Mutating an antibody Fv against a bacterial serine hydrolase family protein

Target, a bacterial serine hydrolase family protein: MYLTRRIFLIHGWGGSPKNDWFPWAKEELSKSGFDVIVPEMPETNHPKIGLWTNKLKMVVGKPKRDDIFVGHSVGCQAILRYLETISDNVDKVVLIAPWWYLTLDKNEEQSDADPWLKADVDFDKVKSKANKFIAVFSDDDLYVPLQENGEFFKEKINPEILVENKMGHFTESDGVNKIPFLTKLVKQSFN

Starting Fv, numbered sequentially along each chain: VH: EVQLVQSGAEVKKPGESLRISCKGSGYTSTKYYFEWVRQMPGKGLEWMGDIKALNSYTTYSPSFQGHVTISADKSISTAYLQWSSLKASDTAMYYCARADIGEVNQAEYWGQGTLVTVSS VL: DIVMTQTPLSLPVTPGEPASISCKSSQSKNGIPVTFNHLTWYLQKPGQSPQLLIYWVDDRYSGVPDRFSGSGSGTDFTLKISRVEAEDVGVYYCQNSQLRPLTFGQGTKLEIK

All structures and binding effects here were computed, so they are plausible estimates rather than measurements.

1. Against the target, heavy-chain Y57L + light-chain H38R made for a binder predicted to be about level with the starting design, which remained the current lead. In CDR-H2, Y57 had rested against target D140, which the smaller leucine only grazed. In the light chain, H38 had touched and hydrogen-bonded to target E164, and arginine formed a salt bridge there instead. Light-chain T35 also gained a hydrogen bond to target E160. The gains and losses may have cancelled.

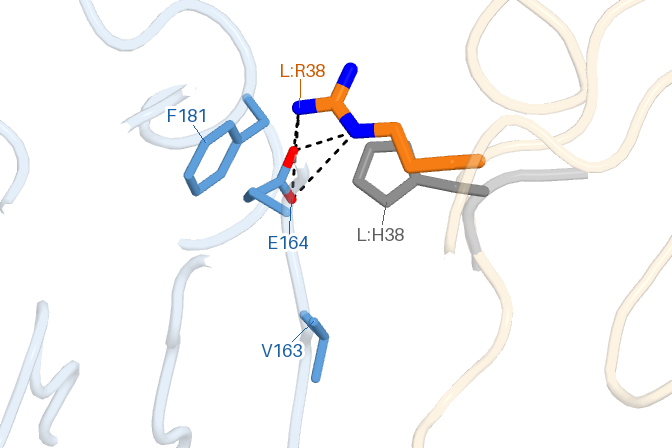
Light-chain H38R beside target V163, E164 and F181, with the old side chain gray, the new one orange and target residues blue. These views use one predicted model apiece and draw its polar contacts as dashes; only those that persist from model to model count as bonds in the text.

2. Status of heavy-chain K31I + light-chain G31F: predicted affinity fell below the current lead's. Isoleucine kept the CDR-H1 contact with target G175 but, having no polar tip, lost the lysine's hydrogen bond to target N177. In CDR-L1, where glycine had made no steady contact, phenylalanine merely brushed target Q147 and E151. Greasy side chains probably offered little to these polar surfaces, and the light-chain T35 bond to target E160, seen again here, did not compensate.

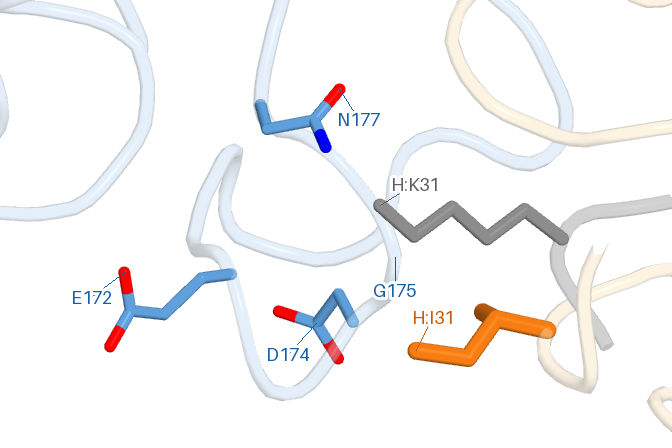
Heavy-chain K31I near target E172, D174, G175 and N177.

3. The light-chain I32E + L99F + L102I variant was predicted to bind less strongly than the current lead. I32, in CDR-L1, had lain against target L146, G150 and I161, a nonpolar patch between a helix and a strand. Glutamate abandoned it for a salt bridge with target K154. The neighboring loop residues lost contacts too: P33 with target K154, V34 with target V163, and T35 its backbone pairing with target I161. In CDR-L3, F99 lost the leucine's hold on target V163, while position 102 stayed marginal. The charge may have dislodged CDR-L1, though L99F could share the cost.

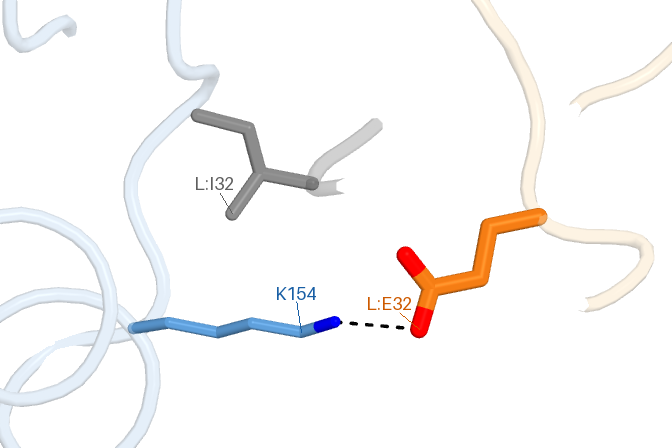
Light-chain I32E and target K154, with the old binder laid onto the new pose.

4. Heavy-chain E103W + light-chain L102Q made for a far worse binder than the current lead in the prediction. The complex could not be modelled reliably, so there were no new contacts to read. E103, in CDR-H3, had formed a salt bridge with target K178, whereas L102 had only skimmed target N165. Replacing a paired charge with a bulky indole seemed the likelier cause, but the mutations were not separated.

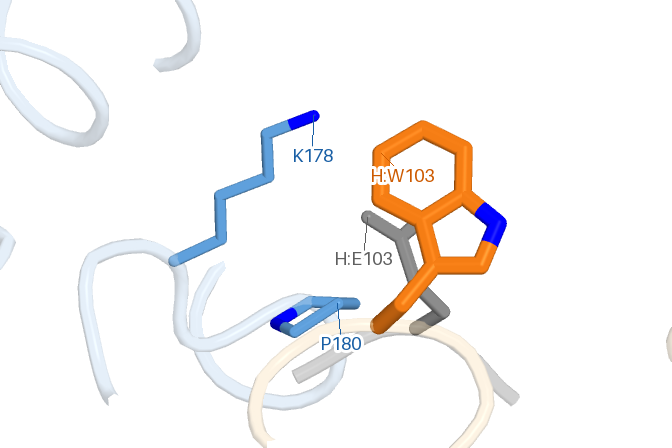
Heavy-chain E103W with target K178 and P180.

5. Status of heavy-chain D50Q + light-chain W56D: predicted affinity stayed about level with the current lead, which was kept. Neutral glutamine gave up the D50 salt bridge to target K166. In CDR-L2, aspartate lost the tryptophan's packing against target P180 and F181 and its backbone hydrogen bond to target K184. Meanwhile, hydrogen bonds to target N165 shifted from heavy-chain N105 to light-chain Q98 and R100, the latter no longer crowded the like charge of target K166, and light-chain T35 bonded to target E160. These adjustments may have offset two apparently costly losses.

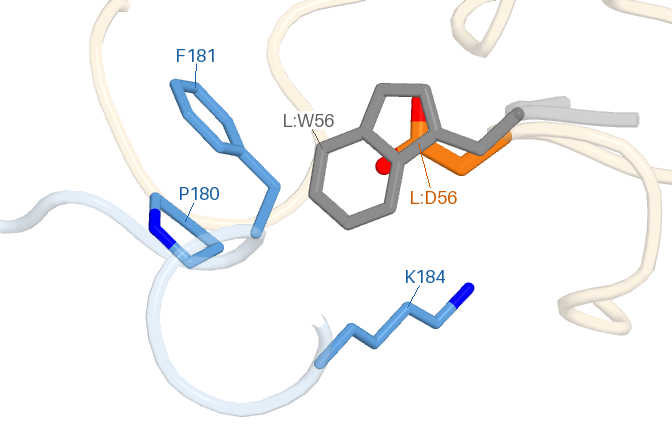
Light-chain W56D beside target P180, F181 and K184.

6. The light-chain T35L + D59S variant appeared, by computation, to bind more weakly than the current lead. Leucine preserved the backbone pairing with target I161 and the contact with target E160, but lost the threonine's contact with target L162. In CDR-L2, serine could not replace the D59 salt bridge to target K184. Either a poorer fit along the strand or the missing charge could have accounted for the decline.

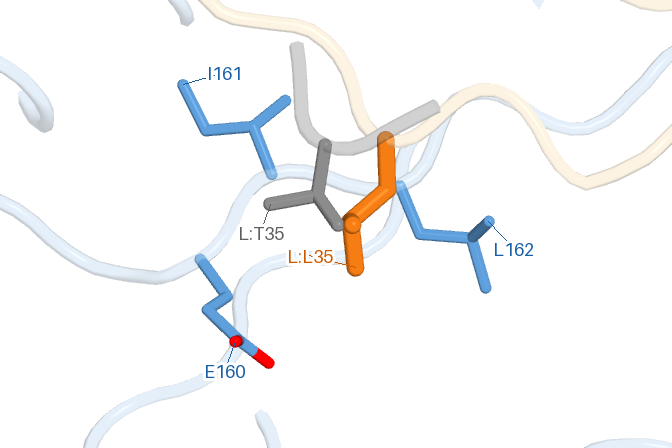
Light-chain T35L along target E160, I161 and L162.

7. Against the target, heavy-chain A99R + light-chain I32F made for a better predicted binder, and this became the current lead. Phenylalanine kept the isoleucine's contacts with target L146, G150 and I161 and spread onto Q147, E151 and K154. Lacking a side chain, target G150 plausibly left room for a flat ring against the helix. R99, at the base of CDR-H3, just reached target N165, where alanine had made no steady contact. Light-chain H38 and R100 also settled against target F181 and K166, respectively. The contacts pointed to F32 as the main contributor, without isolating it.

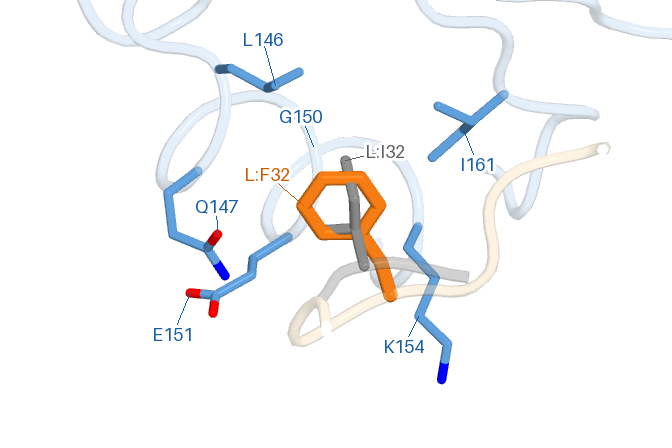
Light-chain I32F among target L146, Q147, G150, E151, K154 and I161.

8. Status of light-chain F32W + V34I: predicted affinity dropped far below the current lead's. No trustworthy binding geometry emerged. Both mutations enlarged CDR-L1 residues already in contact, F32 on the helix-and-strand patch and V34 on target V163. The loop may have had no room for that combined bulk.

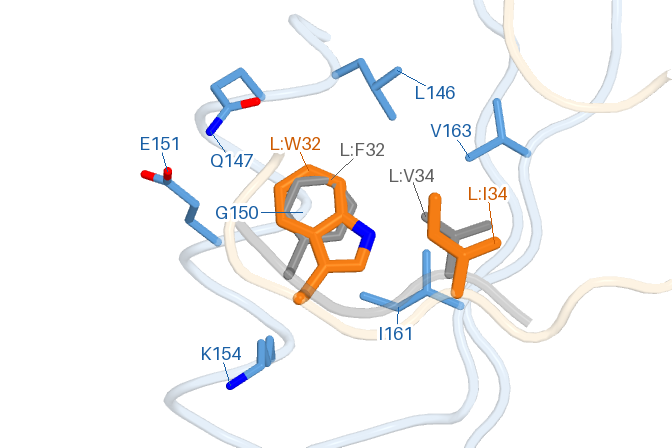
Light-chain F32W + V34I with target L146, G150, K154, I161 and V163.

9. The variant with heavy-chain K52P + light-chain F32V + R100S was expected to bind much less strongly than the current lead. Its placement on the target was also uncertain. K52, in CDR-H2, had made a salt bridge to target D140 and hydrogen bonds to the backbone of target K166 and D174, which proline cannot supply. Serine removed the CDR-L3 arginine that paired with target D139, and valine offered much less surface than F32. Any of these could have been damaging.

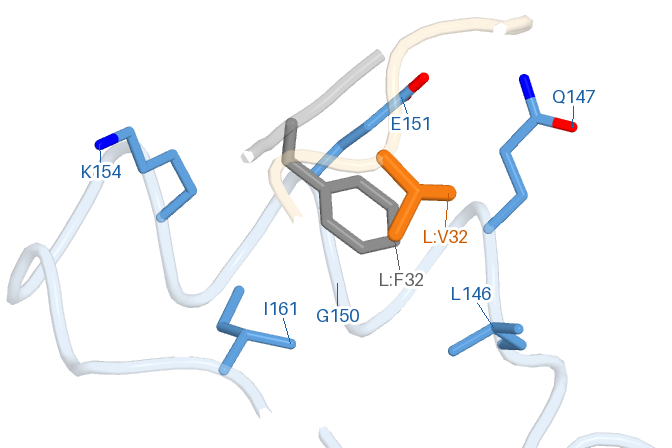
Light-chain F32V with target L146, Q147, G150, E151, K154 and I161.

10. Heavy-chain Y57Q + G102Y + light-chain R100N made for a far worse predicted binder than the current lead. Glutamine lost the Y57 contacts with target D140 and K166. N100 managed a hydrogen bond to target D139, but not the arginine's salt bridge or its contacts with target N165 and K166. Heavy-chain K52 also lost its bond to the target K166 backbone, and light-chain H38 left target F181. In CDR-H3, Y102 lay along target G175 to K178 and bonded to the G175 backbone, where glycine had hardly made contact. Losses around the target's acidic loop probably outweighed this, although the tyrosine's bulk may have hurt too.

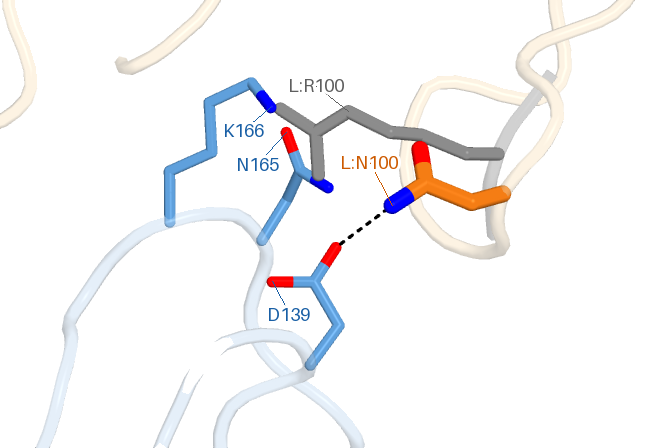
Light-chain R100N near target D139, N165 and K166.

11. Status of heavy-chain K52N + N105S: computed affinity was greatly diminished relative to the current lead. Again, no dependable complex was obtained. Asparagine lacks the charge and reach with which K52 had engaged target D140 and the nearby backbone, and serine shortened the CDR-H3 residue that had bonded to the target N165 backbone. Both K52 replacements had now accompanied a collapse, suggesting an anchoring role, though neither was tested alone.

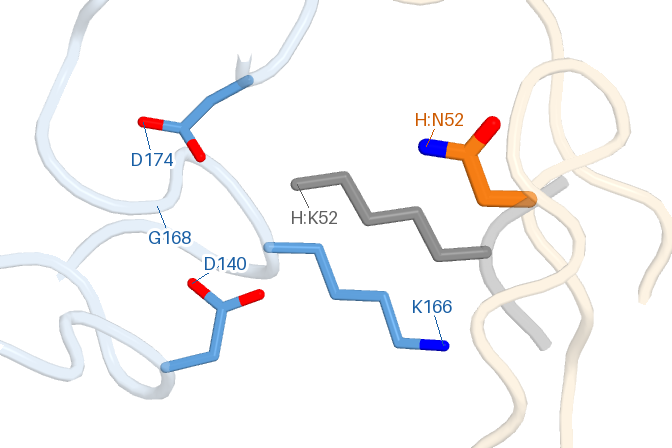
Heavy-chain K52N with target D140, K166, G168 and D174.

12. The variant with heavy-chain G102N + light-chain G31K + H38N was predicted to bind more strongly than the current lead, and replaced it. N102 nestled against the target loop and hydrogen-bonded to the backbone of G175, N177 and K178. A compact amide, able both to donate and to accept hydrogen bonds, suits exposed backbone. In CDR-L1, K31 lay against target E151, which glycine had only grazed, and N30 gained a hydrogen bond to target Q147. N38 gave up the histidine's contacts with target E164 and F181, so those were apparently dispensable in this combination.

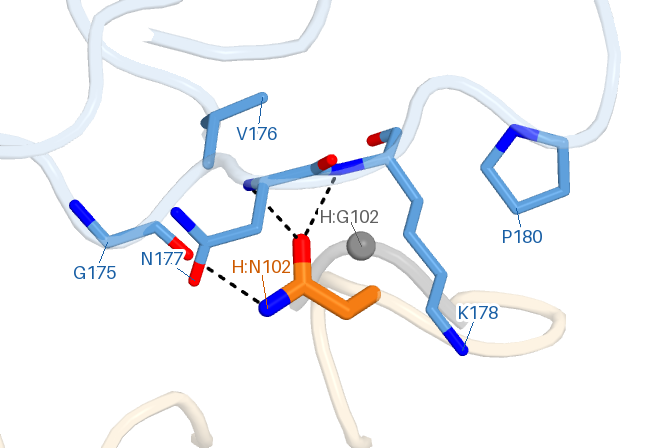
Heavy-chain G102N against target G175, V176, N177, K178 and P180.

13. Against the target, heavy-chain L54M + light-chain V34I + L102Y made for a poorer predicted binder than the current lead. M54 and I34 retained their predecessors' contacts with target D174 and V163, respectively. Unlike the marginal leucine, Y102 hydrogen-bonded to target D139 and N165 and pressed against K166. Heavy-chain K31 and light-chain N38 gained hydrogen bonds as well. However, heavy-chain K52 lost its salt bridge to target D140, and both it and heavy-chain T59 lost their bonds to target K166. The tyrosine may have disturbed a network worth more than the new contacts.

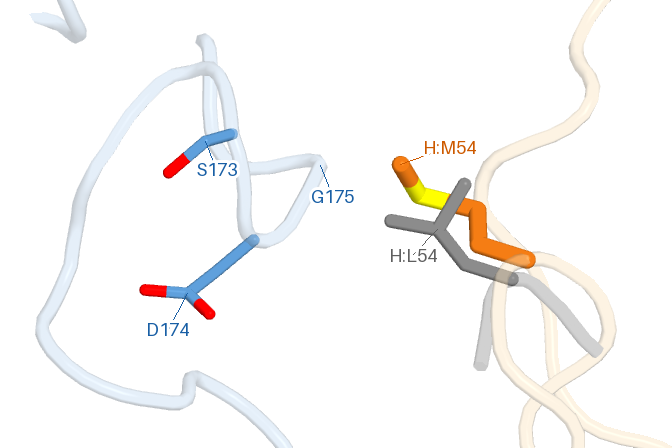
Heavy-chain L54M beside target S173, D174 and G175.

14. Status of heavy-chain T59Y + light-chain P33Y: modelled affinity was lower than the current lead's. Y59 lost the threonine's hydrogen bond to target K166, and its CDR-H2 neighbors K52 and Y57 both let go of target D140. In CDR-L1, Y33 lost the proline's contact with target K154 and only brushed target I161. Both sites seemed better served by the smaller residues.

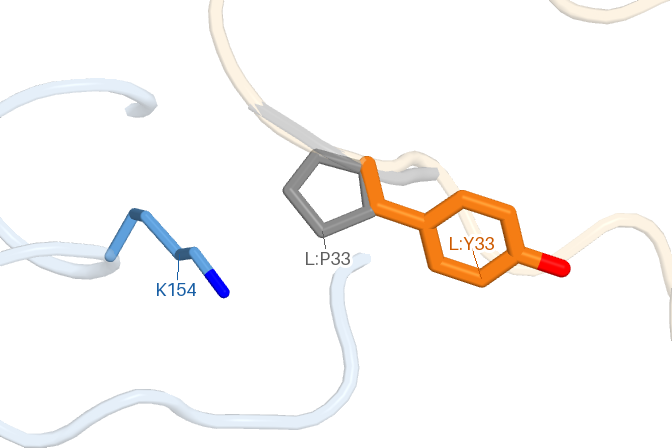
Light-chain P33Y and target K154.

15. The heavy-chain S29F + S56D variant was predicted to bind more strongly than the current lead, and took its place. Neither position, in CDR-H1 and CDR-H2 respectively, touched the target steadily before or after. Heavy-chain K31 even lost its packing against target G175, as did N102 against target K178. The contacts did not explain the gain, and an effect on loop shape or overall charge was only a guess.

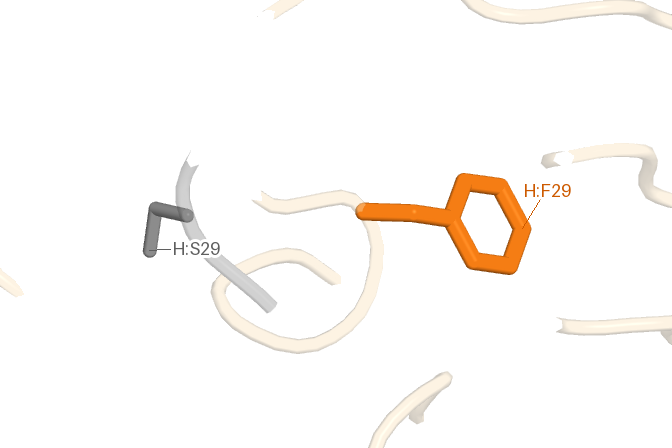
Heavy-chain S29F, with the old binder laid onto the new pose and no target residue close enough to draw.

Variant 15 was the best overall, with a confidently modelled interface and predicted binding far better than the start's. It carried heavy-chain S29F + S56D + A99R + G102N and light-chain G31K + I32F + H38N.

Final Fv: VH: EVQLVQSGAEVKKPGESLRISCKGSGYTFTKYYFEWVRQMPGKGLEWMGDIKALNDYTTYSPSFQGHVTISADKSISTAYLQWSSLKASDTAMYYCARRDINEVNQAEYWGQGTLVTVSS VL: DIVMTQTPLSLPVTPGEPASISCKSSQSKNKFPVTFNNLTWYLQKPGQSPQLLIYWVDDRYSGVPDRFSGSGSGTDFTLKISRVEAEDVGVYYCQNSQLRPLTFGQGTKLEIK

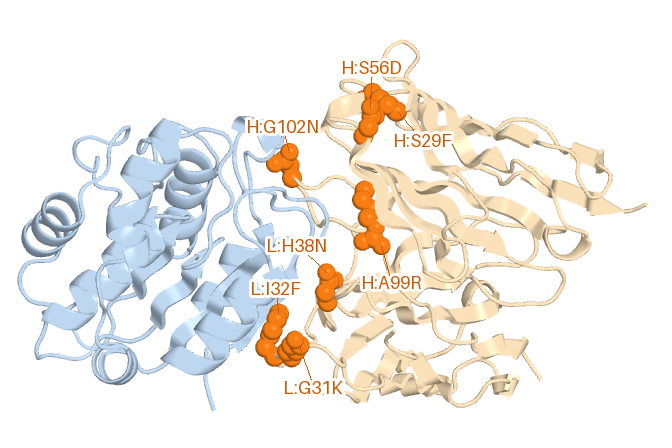
The final complex, with the target pale blue, the binder pale orange and side chains that differ from the start as orange spheres.

Although no mutation was tested alone, the predictions favored a nonpolar anchor on the patch around target L146, G150 and I161, best supplied by light-chain F32. Variants with glutamate, valine or tryptophan there all fared worse. They also favored keeping light-chain P33, V34 and T35, with the T35 backbone paired to the target strand, and L99 against target V163.

Elsewhere, the predictions favored complementary charges and well-placed polar groups: heavy-chain K52 for target D140, light-chain R100 for target D139, heavy-chain E103 for target K178, and light-chain D58 and D59 for target K184. Heavy-chain T59 suited target K166, and a small amide at heavy-chain 102 suited the target backbone from G175 to K178. Light-chain H38 and W56 and heavy-chain D50 looked more replaceable. The changes to avoid were removing the favored charges and crowding the network around target D139, D140 and K166 with new aromatic rings, even when those rings added contacts of their own.